Mutating a minibinder against a MaoC-like protein

The binder covered a stretch of β-sheet on a MaoC-like domain-containing protein from Clostridiaceae. Valines and isoleucines lay among charged side chains there, with the target's acidic tail nearby. The 91-residue minibinder met this surface mainly through its second and third helices.

Target sequence: MAEKKVFHIGDRASFSKTISESDVYAFAGITGDFNGLHMNAEFARHTRYGKRIVHGNIPASFISTAMGMSLPGPGAIFVDQSTKFLKPVYYNDTITANIQLIEARTKGEFYVCTIKGECRNQHGEIVIVSVCHEMISMDEVEIVQDDDED

Starting binder: MDEEDIREYLEYLRRKKREAAESGDEDAVRAILAQIRVMKEAAEVPASDPQDREVLRAIADLLFDEIKSKYPEYYDEELEEFHRRAARALQ

Predicted structure:
């Protein structure tokens, strides 16, 4: 009746959101990170950024959103993640996370997926790159494996 | 010159993948294969698209660091030099 989602190596997904001041304040409240660089406009005015920057993990979490909602989707669990923060993100920037499935292996009744990701701002500038490993049950999805000819 | 650096890196990566496969180290095979796939994609991005090349270079750096730290049996100084030249070719 209902069929599992089917993915292929090379499949992509994305998530996009404008990061508001209220988002930054909520994130600070959840995490306890009230660093003046993010929160104190007068402090930030005197830095090389000239104004407040958002917490790096806010846009980085958009990669997690794309993975958990779309590729491989619900039921996916982080194994690990490596992230580089390349450029600052400012209040009211619109950040788009783009991800791609680049490899998968079976481990018991699970797939372990290797997913590359990037975040870009509204000007097309790359602000984040990431490599993630995510685990998902074969009961939830099917991943079509390439023949390993390479 | 730039295409040669990427091609040589791919050739060396394929050698390391074969070594891992012969040892039955499937996790290492998958890590090396991920790098091969990223480098193949990077070779197809034209120099006129520098942002996509920058993304793929940065991803390749992360995957190289993974091989070096998690699968040191397949890391050597020659692999690092091939990676360094290929990464420079993408800049």
């Amino acid at each position: 009746m209902a069929e599992k989602k089917v993915f292929h190596i090379g499949d992509r997904a994305s998530f996009s959101k404008t990061i508001s001041e209220s988002d930054v304040y909520a994130f600070a409240g959840i995490t306890g990170d009230f660093n003046g660089l993010h929160m104190n406009a007068e402090f930030a005015r005197h830095t090389r950024y000239g104004k407040r920057i958002v917490h790096g993990n806010i846009p980085a979490s958009f990669i997690s959103t794309a993975m958990g909602m779309s590729l491989p989707g619900p039921g996916a669990i982080f194994v690990d993640q490596s992230t580089k923060f390349l450029k600052p993100v400012y209040y009211n920037d619109t950040i788009t996370a783009n991800i791609q499935l680049i490899e998968a292996r079976t481990k018991g009744e699970f797939y372990v997926c290797t997913i590359k990701g990037e975040c870009r701002n509204q000007h097309g500038e790359i602000v984040i790159v990431s490599v993630c490993h995510e685990m998902i049950s074969m009961d939830e999805v099917e991943i079509v494996q390439d023949d390993d000819e390479d | 010159m730039d295409e040669e650096d990427i091609r040589e890196y791919l050739e060396y990566l394929r050698r390391k993948k074969r070594e891992a496969a012969e040892s039955g180290d499937e996790d290492a095979v998958r890590a090396i294969l991920a790098q091969i796939r990223v480098m193949k994609e990077a070779a197809e991005v034209p120099a006129s698209d520098p942002q996509d090349r920058e993304v793929l270079r940065a991803i390749a750096d992360l995957l190289f660091d993974e091989i070096k730290s998690k699968y040191p049996e397949y890391y050597d100084e020659e692999l690092e030099e091939f990676h360094r030249r290929a990464a420079r070719a993408l800049q």

All structures and binding effects here were computed, and none was measured in an experiment. Each variant was made from the parent sequence, meaning the best design up to that point. Mutated residues always belong to the binder, and their contact partners to the target.

1. I59L changed a third-helix isoleucine that rested against target Lys116 and Val131. In silico, it lowered affinity, and the parent sequence was kept. Leucine held Lys116 but traded Val131 for Val129, suggesting that shape mattered even at equal size.

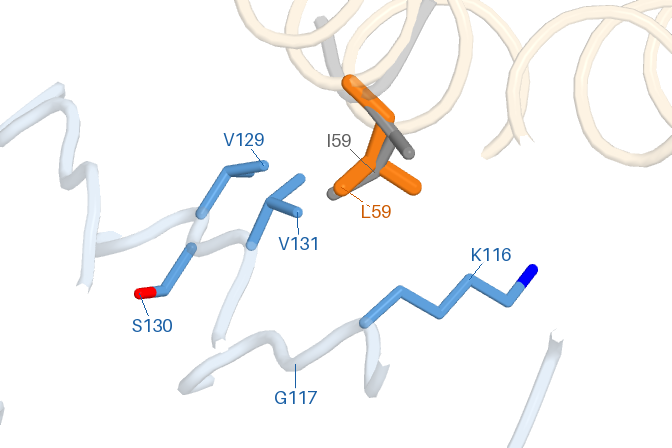
I59L, with the old side chain in gray, the new one in orange, and target residues including Lys116, Val129 and Val131 in blue. Here and below, any dashes link polar atoms that lie close in one sampled model; the discussion ignores those that don't recur across predictions.

2. I59D put an acid in the same spot beside Lys116 and Val131. Owing to this mutation, the modeled complex weakened greatly. Aspartate formed a salt bridge with Lys116 but left Val131, and the charge pair probably could not repay the lost hydrophobic packing.

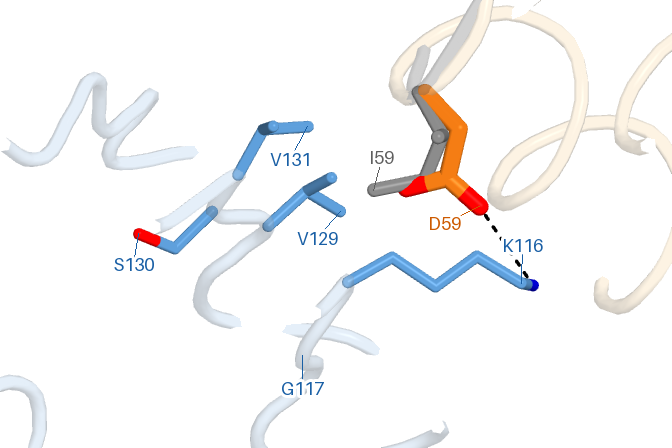
I59D beside target Lys116, Val129 and Val131.

3. L33P replaced a second-helix leucine lying against target Glu103 and Asp150. Predicted binding held, and the parent sequence stayed. Proline kept only Glu103, so leucine's contact with the tail seemed dispensable.

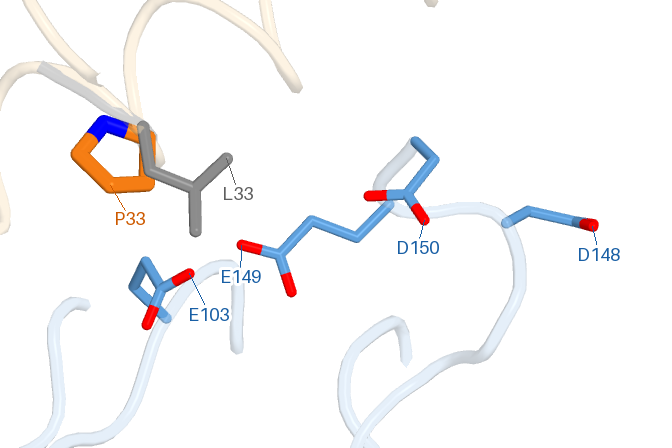
L33P near target Glu103 and Asp150.

4. K40H altered a second-helix lysine with no steady partner. Its computed effect was to leave binding about as it was, and it was not adopted. Histidine found no lasting contact either, which probably explained the indifference.

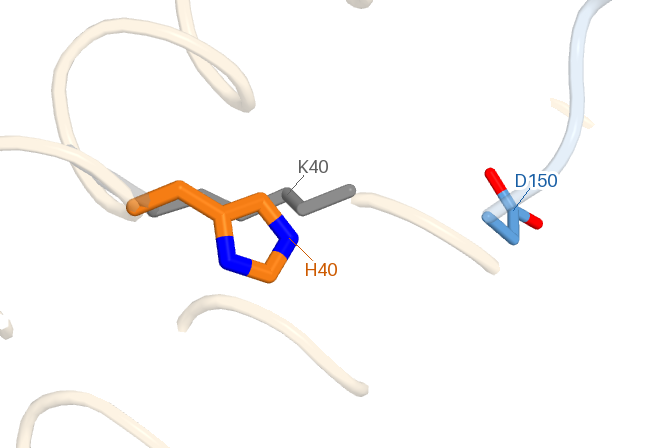
K40H near target Asp150.

5. K17R, L33D, A58G and E66W came together. Lys17 had touched target Asp150, Leu33 had touched Glu103 and Asp150, Ala58 had rested on Val129, and Glu66 had hydrogen-bonded to His133. In silico, the set reduced affinity. Arg17 lost the tail, Gly58 only grazed Val129, and Asp33 faced the like-charged Glu103. Trp66 lay on His133 and bonded to Asp80, which lost its salt bridge with binder Lys70. Repulsion may have contributed, but no mutation was isolated.

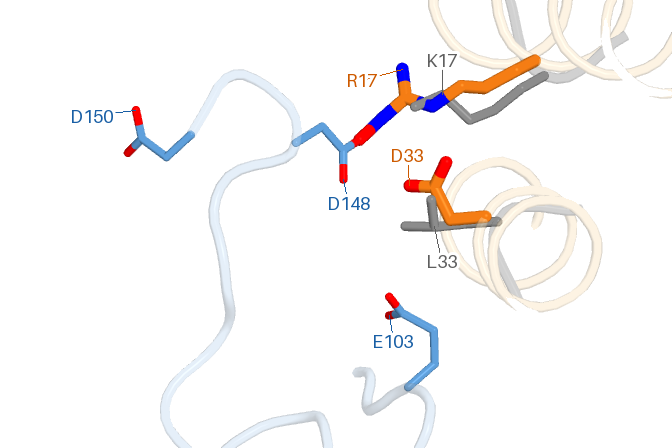
L33D and K17R with target Glu103, Asp148 and Asp150.

6. E41D shortened a second-helix glutamate that paired with target Arg12 and Lys116. The modeled complex stayed about as strong as before, and the parent sequence remained. Aspartate lost those salt bridges and merely brushed Gln100. Either they added little, or new tail contacts from binder Arg14 and Arg30 compensated.

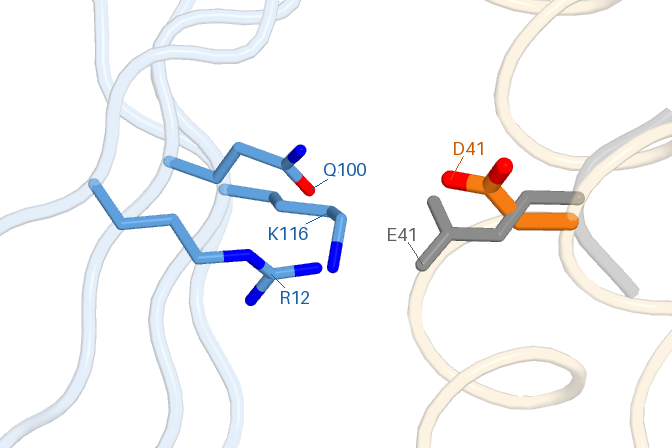
E41D with target Arg12, Gln100 and Lys116.

7. I59F placed an aromatic ring where isoleucine met Lys116 and Val131. Predicted binding worsened sharply. Phenylalanine spread over target Lys116, Gly117, Val129 and Ser130 but, like leucine and aspartate, lost Val131. A close fit there apparently mattered more than broad contact.

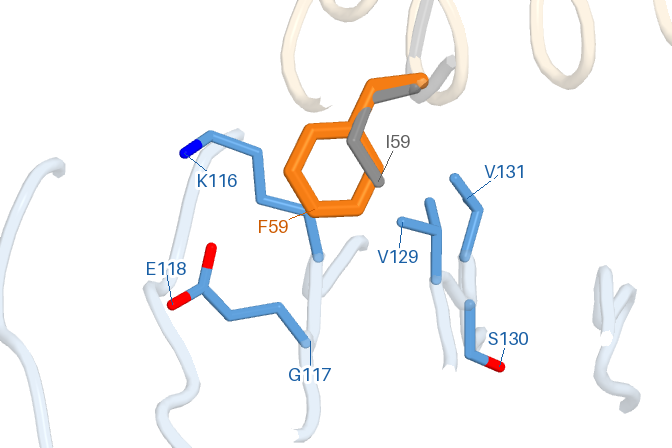
I59F with target Lys116, Gly117, Val129, Ser130 and Val131.

8. A34K, R37Y, K40H and L56E were combined. Arg37, on the second helix, had touched target Ile9, bonded to the Ile102 backbone and paired with Glu103, while the other residues had made little or no contact. Their computed effect was to weaken binding greatly. Lys34 reached Glu103, Thr114 and His133, Glu56 paired with Lys116, and His40 skimmed Asp150, but Tyr37 only leaned on Ile102. Losing arginine's polar bonds plausibly outweighed the gains.

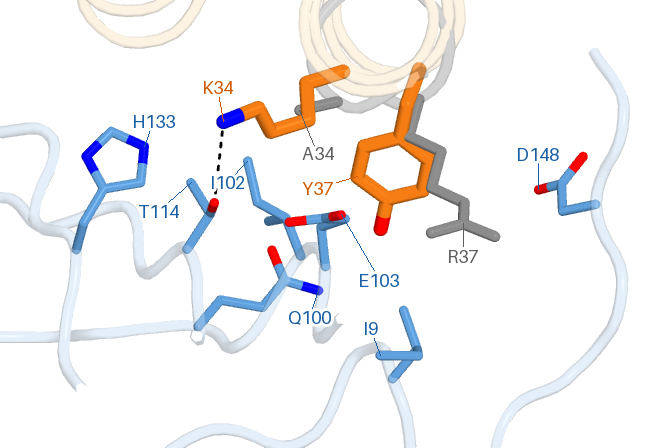
R37Y and A34K with target Ile102, Glu103, Thr114 and His133.

9. L56K, A58E, L62H and K70M changed the third helix. Leu56 had grazed target Lys116, Ala58 had touched Val129, Leu62 had nestled among Ser82, Lys84, Ser130 and Val131, and Lys70 had paired with Asp80. In silico, affinity fell steeply. The binder shifted, with Glu58 pairing with Lys84, Met70 meeting Arg105, and His62 retaining only Val131. Lost leucine packing was one possible cause.

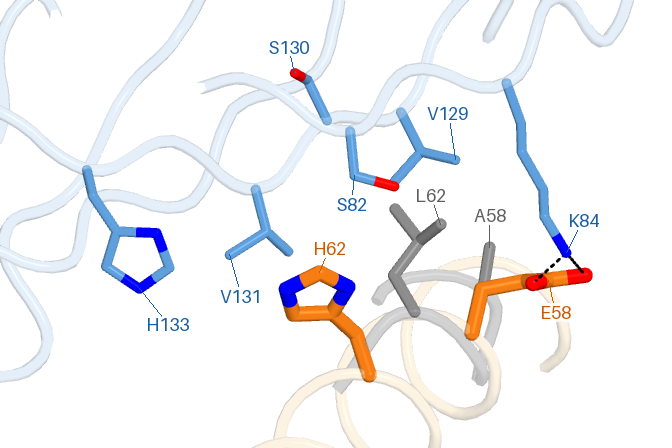
L62H and A58E with target Ser82, Lys84, Val129 and Val131.

10. D27W, A58M, I59R and E66Y replaced an aspartate paired with target Arg105 and Lys107, along with residues facing Val129, Lys116, Val131 and His133. Owing to these mutations, the modeled complex weakened greatly. The binder could not be placed reliably, so no contacts explained the result, although the earlier sensitivity of position 59 made I59R a suspect.

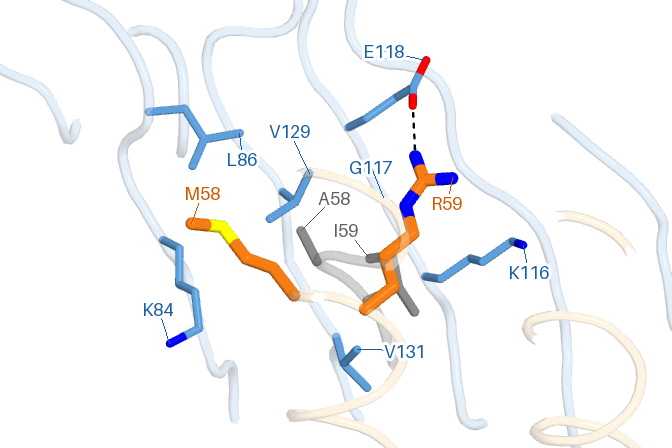
I59R and A58M with target Lys116, Val129 and Val131.

11. L33R brought a positive charge to where leucine touched target Glu103 and Asp150. Predicted binding improved, and this variant became the parent sequence. Arg33 formed salt bridges with Glu103, Asp146 and Asp148, while binder Arg14 paired with Asp150. A long, basic side chain probably suited these acidic surroundings better than a hydrophobic one.

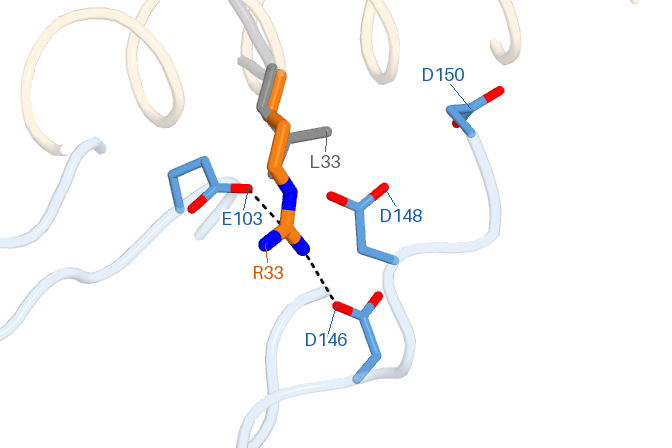
L33R with target Glu103, Asp146, Asp148 and Asp150.

12. D27E, R30Y, L62N and L63M spanned both main helices. Asp27 had paired with target Arg105 and Arg30 with Glu103, while Leu62 and Leu63 had covered the area around Val131. Their computed effect was to weaken binding. Glu27 kept its pairing, Tyr30 lay against Glu103 without a salt bridge, and Met63 added Ile102. Asn62 bonded to Ser82 but gave up most of leucine's packing, a possible source of the decline.

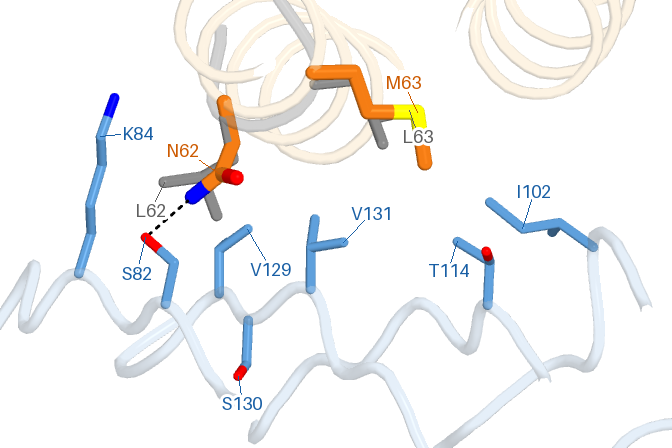
L62N and L63M with target Ser82, Lys84, Ile102 and Val131.

13. R37Q removed the arginine that now touched target Ile9 and Ile102, bonded to the latter's backbone, and paired with Glu103 and Asp146. In silico, it lowered affinity. Glutamine found no steady partner, and binder Arg33 also lost Asp146. The position appeared to need arginine's reach and charge.

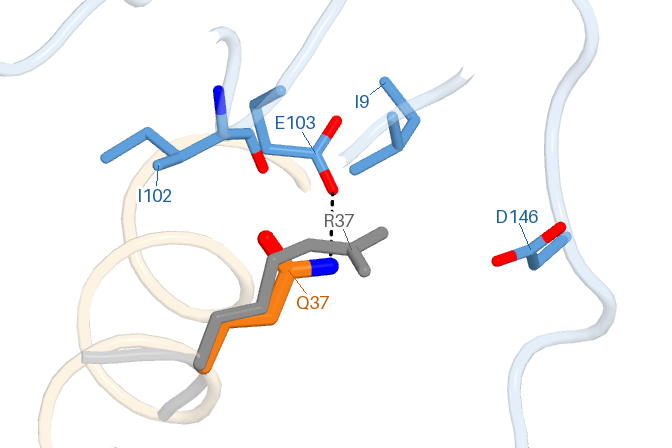
R37Q with target Ile9, Ile102, Glu103 and Asp146.

14. K17Q, R33M, R37Y and E66N replaced basic residues that engaged target Glu103 or the tail, plus the glutamate bonded to His133. Owing to this set, the modeled complex became far weaker. Gln17 lost contact and Asn66 scarcely reached His133. Met33 still touched Glu103, and Tyr37 met Ile9, Ile102 and Gln100, but neither could form salt bridges. Stripping positive charge from this region was the likely cost.

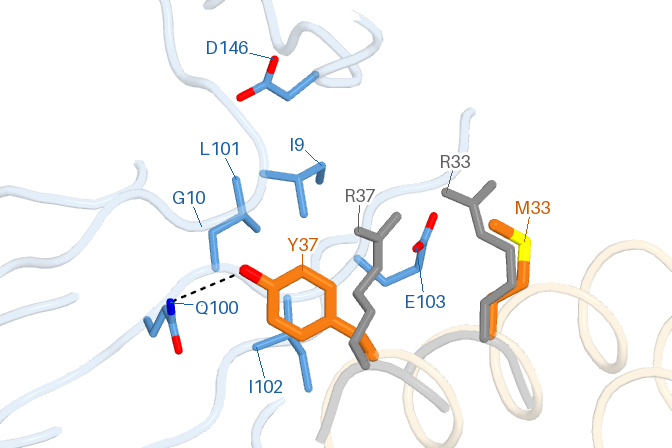
R37Y and R33M with target Ile9, Gln100, Ile102 and Glu103.

15. R30H, S48D, Q51A and A58G were made together. Arg30 had paired with target Glu103 and touched Arg105, loop residue Ser48 had lacked a steady partner, Gln51 had bonded to the Gly124 backbone, and Ala58 had rested on Val129. Predicted binding improved, and all four entered the parent sequence. His30 hydrogen-bonded to Glu103, Asp48 stayed free, and Gly58 only grazed Val129. Ala51 and binder Glu54 settled against Ile126. That packing may have helped, though no single mutation could be credited.

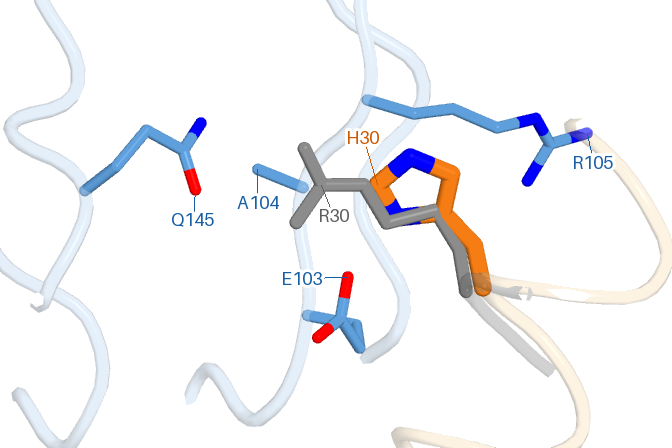
R30H with target Glu103, Ala104, Arg105 and Gln145.

16. E54L changed the third-helix glutamate lying on target Ile126. Its computed effect was to leave binding much as it was, so it was not kept. Leucine held Ile126 and added Leu86, but the extra hydrophobic contact brought no evident benefit.

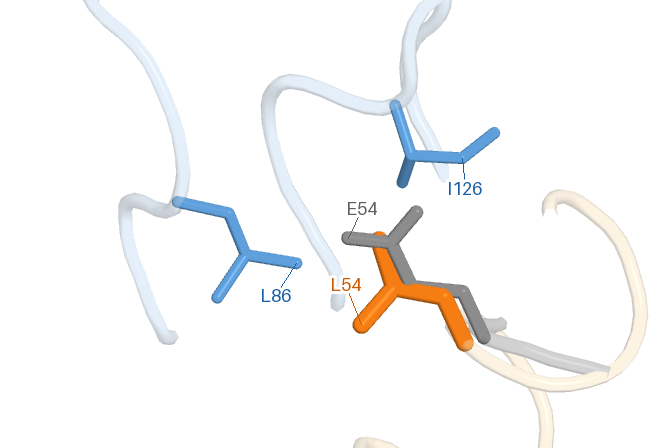
E54L with target Leu86 and Ile126.

17. I36N replaced a second-helix isoleucine touching target Asp150. In silico, affinity was essentially unaltered, and the parent sequence stood. Asparagine only brushed Asp148 and Asp150, suggesting that nonpolar contact with the tail contributed little.

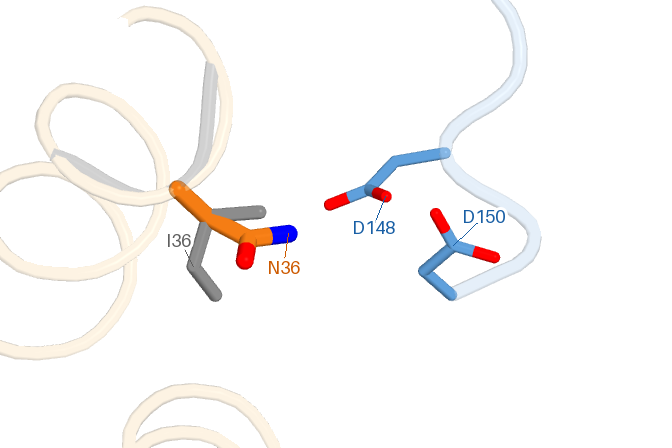
I36N near target Asp148 and Asp150.

18. A51E put an acid where alanine met target Ile126. The modeled complex remained about as stable, and alanine was retained. Glutamate also lay against Ile126, so that contact seemed to tolerate either side chain.

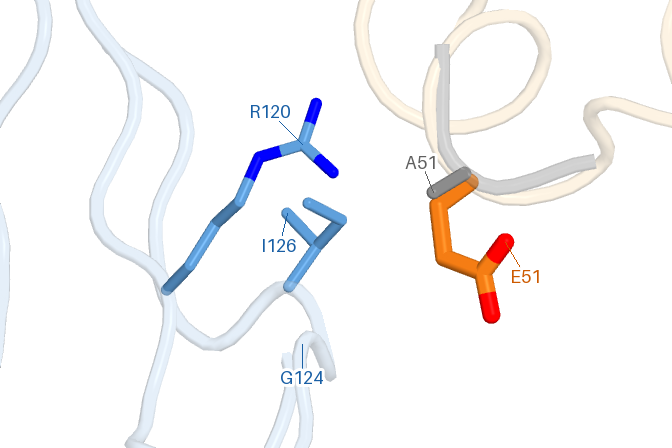
A51E with target Arg120, Gly124 and Ile126.

The best design carried L33R together with R30H, S48D, Q51A and A58G. Its predicted binding was far better than that of the starting binder, and its interface was modeled with confidence.

Final binder: MDEEDIREYLEYLRRKKREAAESGDEDAVHAIRAQIRVMKEAAEVPADDPADREVLRGIADLLFDEIKSKYPEYYDEELEEFHRRAARALQ

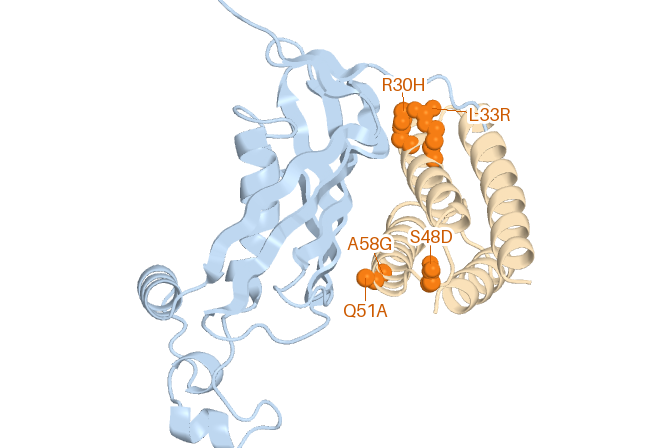
The whole final complex, with the target in pale blue, the binder in pale orange, and side chains that differ from the start as orange spheres.

Overall, the predictions favored a binder with a basic patch and a closely fitted hydrophobic one. On the second helix, they favored arginine at positions 33 and 37, facing target Glu103 and the acidic tail. On the third, they favored isoleucine at 59 against target Lys116 and Val131, and probably leucine at 62, which was changed only alongside other residues. Histidine at 30, aspartate at 48, alanine at 51 and glycine at 58 were supported only as a group, while positions 36, 40, 41, 51 and 54 each tolerated the single mutation tried.

The changes to avoid, by these predictions, were replacing binder Ile59, even with leucine, and giving up Arg37. Combined mutations also argued, less firmly, against a polar residue at 62 or an acid at 33.